The binder covered a largely helical patch, edged by loops, on a SpoIIAA-like protein from Gemmatimonadota. The target sequence used here may be a single domain of that protein.

Target sequence: MRWTVEFDDARGAAIVRTSGVFDHAAHARMVEDIVSRPEWRPGHPVLFDHRDLDFGDAGYQHMLAAADNHRAHDQQIGAARSALVMKSPADFGRARQFEQMVEGVVRADLAVFTDEDAAWRWLAAGSRAT

Starting design, a 74-residue minibinder: MRRVIFIFYSLVGDRLYYFVFERDDDDDELELIKSDEIDLSKFPTPEDREEVIRVFFDGLPGVFEYRRRYRRRR

Computed backbone of the complex, before any changes:
Amino acid sequence: MRWTVEFDDARGAAIVRTSGVFDHAAHARMVEDIVSRPEWRPGHPVLFDHRDLDFGDAGYQHMLAAADNHRAHDQQIGAARSALVMKSPADFGRARQFEQMVEGVVRADLAVFTDEDAAWRWLAAGSRAT
Amino acid sequence: MRRVIFIFYSLVGDRLYYFVFERDDDDDELELIKSDEIDLSKFPTPEDREEVIRVFFDGLPGVFEYRRRYRRRR
Repeated sequence: MRWTVEFDDARGAAIVRTSGVFDHAAHARMVEDIVSRPEWRPGHPVLFDHRDLDFGDAGYQHMLAAADNHRAHDQQIGAARSALVMKSPADFGRARQFEQMVEGVVRADLAVFTDEDAAWRWLAAGSRAT
Repeated sequence: MRRVIFIFYSLVGDRLYYFVFERDDDDDELELIKSDEIDLSKFPTPEDREEVIRVFFDGLPGVFEYRRRYRRRR
């Protein structure tokens, strides 16, 4: 699993693009990398582009391990609006399962999309709240 | 533990509704512990929607589709 992290000042969000094969240990390292960036603050909006990520045979236990990684970094992540962009129906299903595992357990607000423009609209709506 | 989880779901239009129940093996009472919905309008084919559903419930026991049938008797 490989990733890039970019901070987009115009959109006020981090952009994380993943590729290769999903691995929950690499997912933990990705989270640590993101929250260690000098531009990062708890609650920072994020777009995760997972459309090039191969989930392989990842199932319930892999999603649970990824949810545990998120919970372990909850203080550093904060109440971040996090849009997940998925390519396939199967990957959408996995991401929604992950979302349900962290709901009410972590402070981040997650939403799952197949359309990047919809994800950006959702992130923008959160930044205009209040 | 002697707790058993039951999940019922129904696809109504473009939305998947699901309900999570818990039952103690020593008790016939089902307790609703969660309900939610998933918008599937971005998946226009039945095959794609079934794939989302299958993967979303992967690894969970006691998952049942609610289907409207004539179950009333006589």

Every structure and outcome below was a computed view of the interface, and none was measured at the bench.

At the start, the binder's first helix and the nearby loop residue F43 lay against the target's stretch from P89 to Q100. The binder's strands reached target R96, Q100 and E103, while binder D58 and L60 met target Y60.

Carrying L40D, the binder formed a predicted interaction far weaker than that of the starting design. Binder L40 sat in a loop and had no consistent contact with the target, and the candidate could not be placed reliably. Lost contacts did not explain this. The leucine may have supported the binder's own fold in a way that a charged aspartate could not.

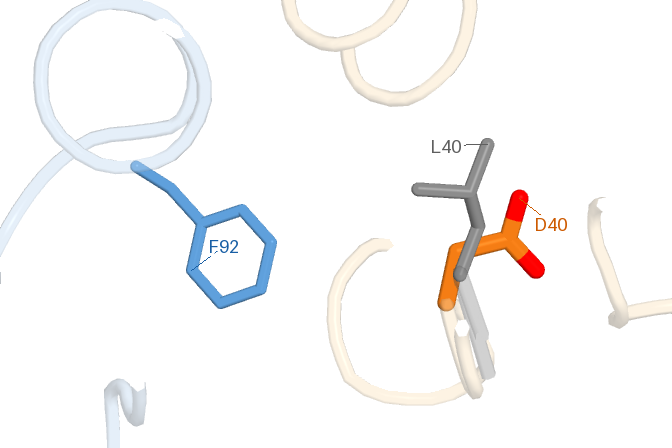
L40D near target F92, with the old side chain in gray, the new one in orange and the target in blue. The close-ups each come from a single predicted structure, whose polar contacts are dashed; only those that persist from model to model count as bonds in the text.

When Y18Q was introduced into the starting design, predicted binding was greatly weakened. On the binder's second strand, tyrosine and glutamine both hydrogen-bonded to target Q100, and the candidate even added a salt bridge from binder D36 and a backbone hydrogen bond from binder E37 to target R96. The contacts left the decline unexplained, although aromatic residues generally suit strands and the ring may have steadied the sheet.

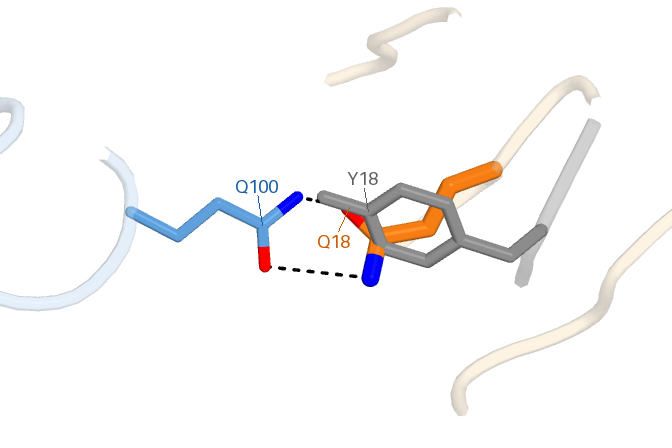
Y18Q beside target Q100.

The next candidate was F57H. Relative to the starting design, its predicted affinity was sharply lowered. F57, in the binder's first helix, only grazed target Q97, yet with histidine no dependable binding arrangement emerged. A role for the phenylalanine in the binder's internal packing seemed plausible.

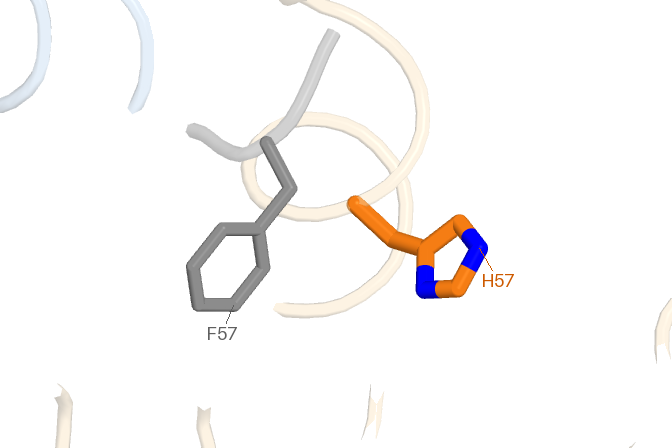
F57H, with no target residue near enough to be drawn.

With F43H, the computed verdict for binding was a severe impairment. Binder F43 had rested against target P89, F92 and T114, whereas the histidine candidate had no well-defined position on the target. Proline and phenylalanine offer nonpolar ring surfaces, which a smaller, more polar imidazole probably matched poorly. The starting design remained the best so far.

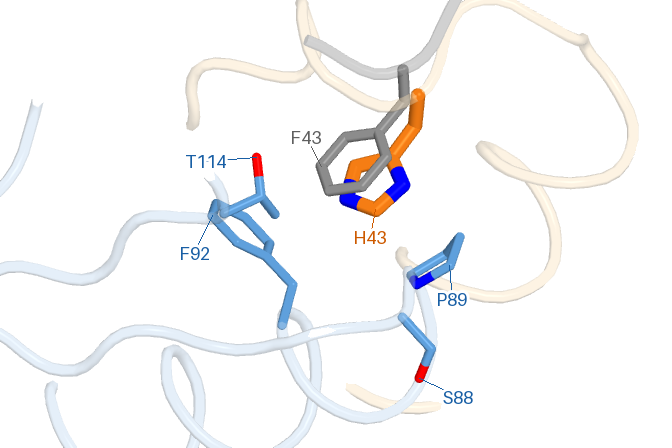
F43H laid onto the earlier design's pose, with target S88, P89, F92 and T114.

Carrying V63Q, the binder formed a stronger predicted interaction than the starting design did. V63, in the second helix, had made no lasting target contact, but glutamine lay against target Q97 and M101 and hydrogen-bonded to Q100. The binder also shifted, bringing its F64 onto target Q100 and its Y66 onto target L64. Binder L60 left target Y60, and binder D36 no longer sat near the like charge of target E103. The gain could have come from the new side-chain contacts, the shift or both. V63Q was carried forward.

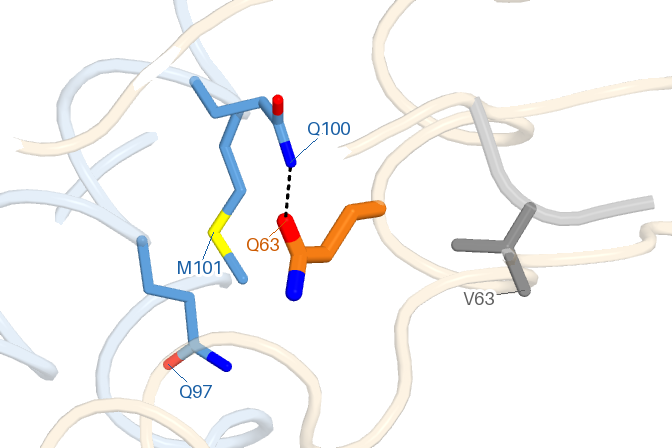
V63Q with target Q97, Q100 and M101, the old binder laid onto the new pose.

When R67Y was introduced into the best design so far, modelled binding was weakened. R67, in the binder's second helix, had formed a salt bridge with target E103, hydrogen-bonded to the backbone of Q100 and leaned on M101 and E103. Tyrosine merely brushed this area. A long, positively charged side chain apparently suited the acidic site better than a neutral ring.

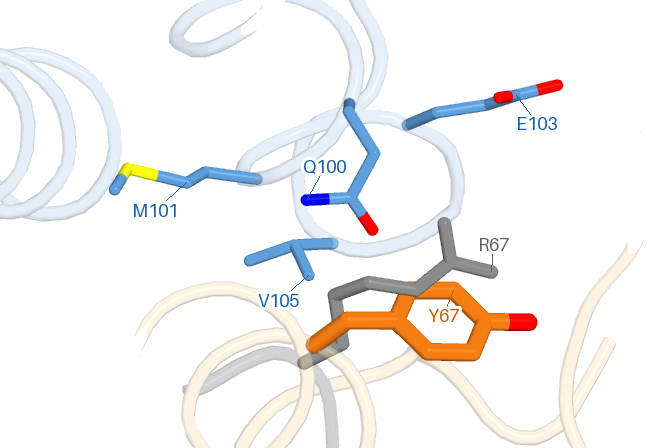
R67Y among target Q100, M101, E103 and V105.

Q63H came next. Relative to the best design so far, its predicted affinity was much lower. Histidine kept the hydrogen bond to target Q100 and the contact with M101, left Q97, and gained packing and a backbone hydrogen bond with target Y60. These changes did not readily explain so large a drop, though a rigid ring may have fitted less comfortably than a flexible amide.

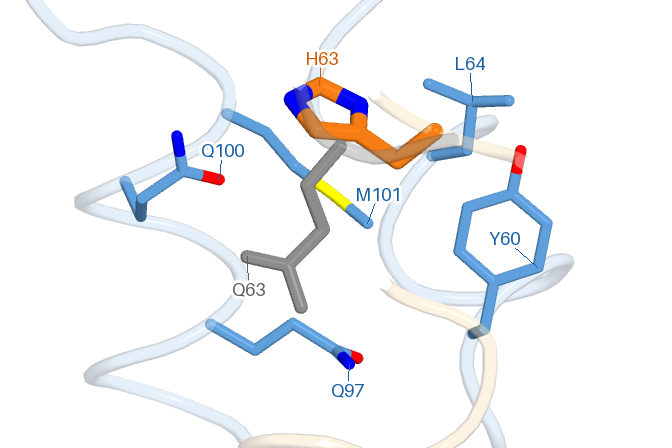
Q63H with target Y60, L64, Q97, Q100 and M101.

For R67A, the predicted verdict was impaired binding. Alanine only skimmed target M101, E103 and V105, giving up the arginine's salt bridge and its hydrogen bond to the target backbone. Binder Q63 also lost its hydrogen bond to target Q100. A large and a small neutral residue had now both fallen short, suggesting that arginine's charge and reach mattered.

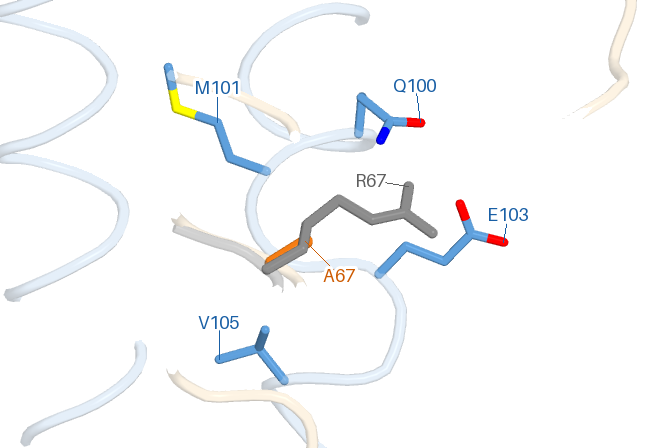
R67A facing target Q100, M101, E103 and V105.

Carrying Y70F, the binder formed a predicted interaction that roughly matched that of the best design so far. At this second-helix position, either ring lay against target R71 and V105, so the tyrosine hydroxyl appeared to contribute little. The substitution was not kept.

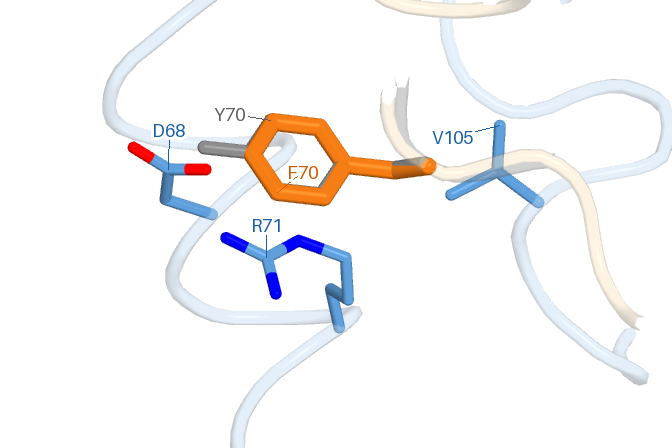
Y70F near target D68, R71 and V105.

When F43R was introduced, computed binding was drastically weakened. Where the binder's phenylalanine had nestled against target P89, F92 and T114, arginine left the arrangement of the whole complex uncertain. Together with the histidine result, this suggested that the patch called for a hydrophobic partner.

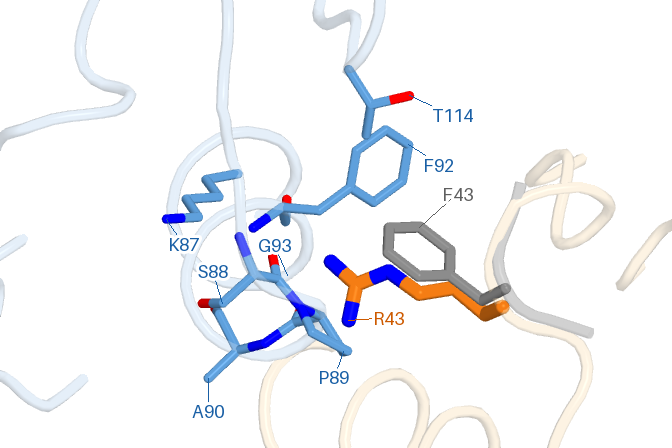
F43R laid onto the earlier design's pose, with target residues including P89, F92 and T114.

The next substitution was V55Y. Relative to the best design so far, expected affinity was lowered. V55, in the binder's first helix, had fitted against target A90, G93 and R94 and made a backbone hydrogen bond to Q97. Tyrosine kept that packing but lost the bond, and the binder shifted, parting its E51 from target A90 and its Q63 from target Q97. Alanine and glycine let a neighbouring helix approach closely, so the bulky ring probably disturbed a snug fit.

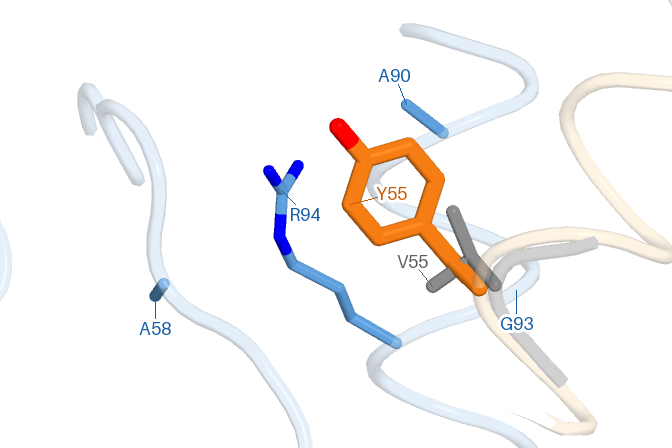
V55Y with target A58, A90, G93 and R94.

With Q63S, the computed verdict was essentially no change in binding. Serine still touched target M101 but lacked glutamine's contact with Q97 and hydrogen bond to Q100. Among other adjustments, binder L60 met target Q100 and binder Y66 settled against target R71, perhaps in compensation. The hydrogen bond from position 63 thus appeared dispensable, and histidine had shown that it was not sufficient. Q63 was retained.

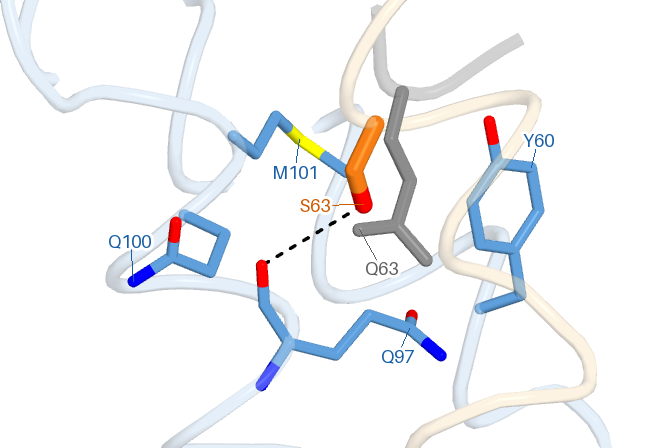
Q63S with target Y60, Q97, Q100 and M101.

Carrying Y66N, the binder formed a weaker modelled interaction than the best design so far. From the second helix, Y66 had lain against target L64, A67, D68 and M101, hydrogen-bonding to the backbone of A67 and D68 and to the side chains of D68 and R71. Asparagine held no stable target contact. Although it can form hydrogen bonds, it was probably too short to reach these partners.

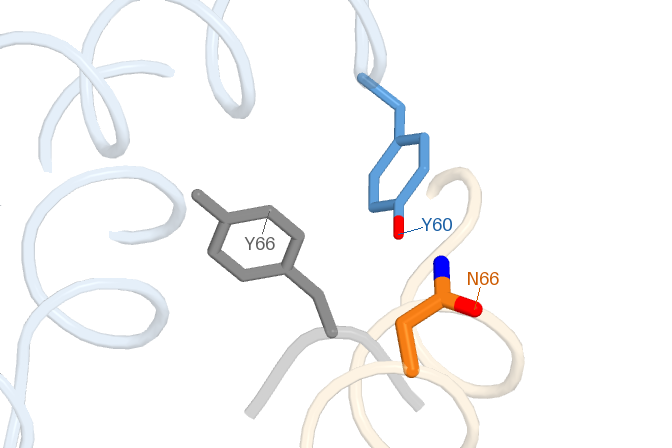
Y66N near target Y60, the old binder laid onto the new pose.

When D58Y was introduced, predicted binding was left essentially unchanged. In this binder loop, both residues touched target Y60 and made a backbone hydrogen bond to target Q97. A bond made through the backbone need not depend on the side chain, which may explain the tolerance. D58 stayed in the design.

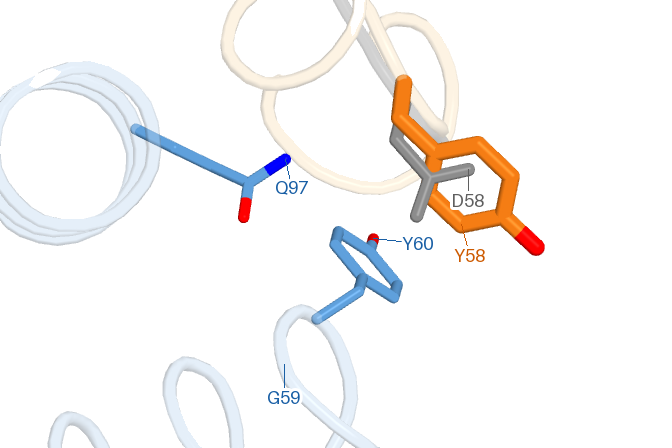
D58Y beside target G59, Y60 and Q97.

Y66M followed. Relative to the best design so far, its computed affinity was lowered. Methionine retained contact with target L64 but none of the tyrosine's hydrogen bonds, and binder R67 lost its bond to the backbone of target Q100. Taken with the asparagine result, this suggested that the site favored a large nonpolar surface and a polar tip in the same side chain.

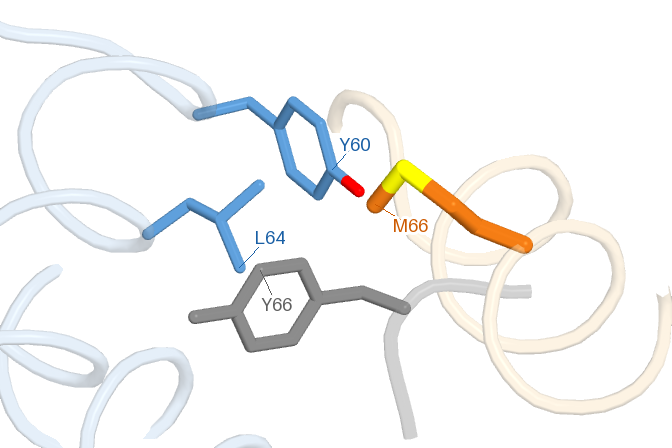
Y66M with target Y60 and L64, the old binder laid onto the new pose.

For G62A, the predicted verdict was improved binding. G62, in the binder's second helix, had scarcely reached target Y60, whereas alanine sat against it. Binder K34 also gained a hydrogen bond to target Q100. The added methyl group probably filled a small gap beside the aromatic ring, and alanine's greater preference for helices may have helped. G62A was carried forward alongside V63Q.

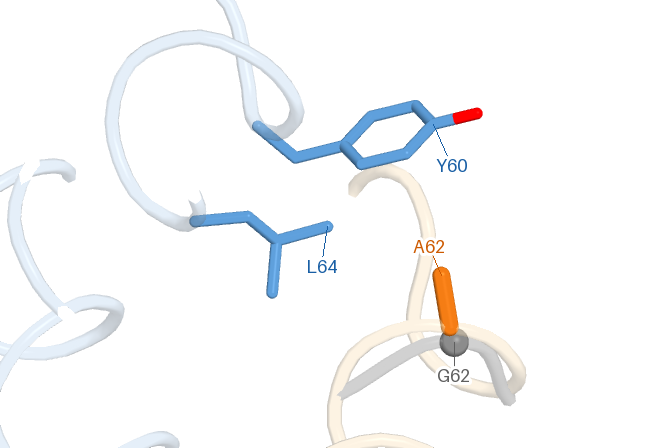
G62A beside target Y60 and L64.

Carrying Q63I, the binder formed a predicted interaction weaker than that of the updated best design. Isoleucine touched target Q97, Q100 and M101 but could not make glutamine's hydrogen bond. Binder K34 lost its hydrogen bond to target Q100, binder F64 its packing there, and binder E37 its backbone bond to target R96. Since serine had been tolerated, the missing bond from position 63 was unlikely to be the whole cause. Like the original valine, isoleucine is nonpolar and branches close to the backbone, which may have suited this helical position poorly. The substitution was dropped.

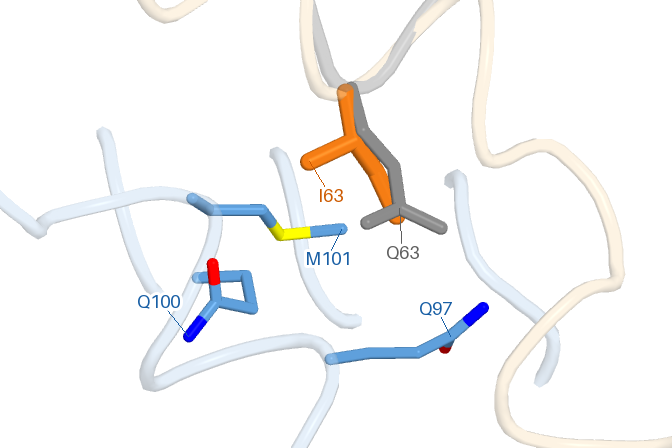
Q63I with target Q97, Q100 and M101.

The best design overall was G62A+V63Q, whose predicted binding was far better than that of the starting design and whose interface was modelled with confidence.

Final sequence: MRRVIFIFYSLVGDRLYYFVFERDDDDDELELIKSDEIDLSKFPTPEDREEVIRVFFDGLPAQFEYRRRYRRRR

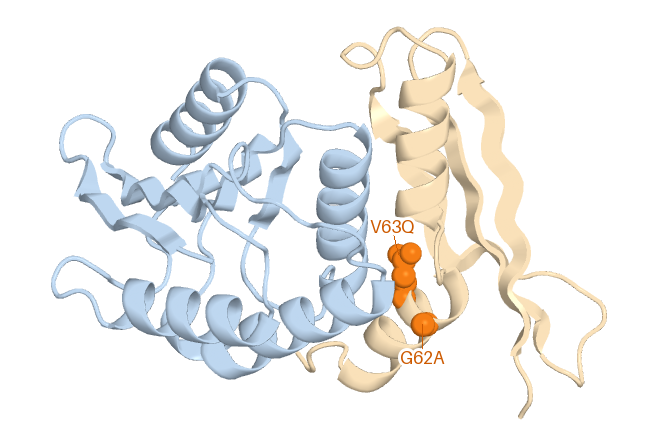
The final complex, with the target in pale blue, the binder in pale orange and the side chains of G62A+V63Q as orange spheres.

The predictions favored a binder that covered the target's nonpolar P89 and F92 patch with phenylalanine at position 43 and kept a compact side chain, valine, at 55 against target A90 and G93. Along the binder's second helix, they favored alanine at 62 against target Y60, and a flexible or small polar residue, glutamine or serine, at 63 near target M101. Further along, they preferred tyrosine at 66 to combine packing with hydrogen bonds around target D68 and R71, and arginine at 67 to pair with target E103. Binder position 70 accepted tyrosine or phenylalanine, and 58 accepted aspartate or tyrosine.

The predictions disfavored polar or charged residues at binder position 43, a bulky ring at 55, histidine or branched hydrophobic residues at 63, loss of the tyrosine at 66 and neutral replacements at 67. They also favored keeping binder Y18, L40 and F57, where more polar substitutions were very costly for reasons the interface contacts did not reveal, possibly because these residues held the binder in shape.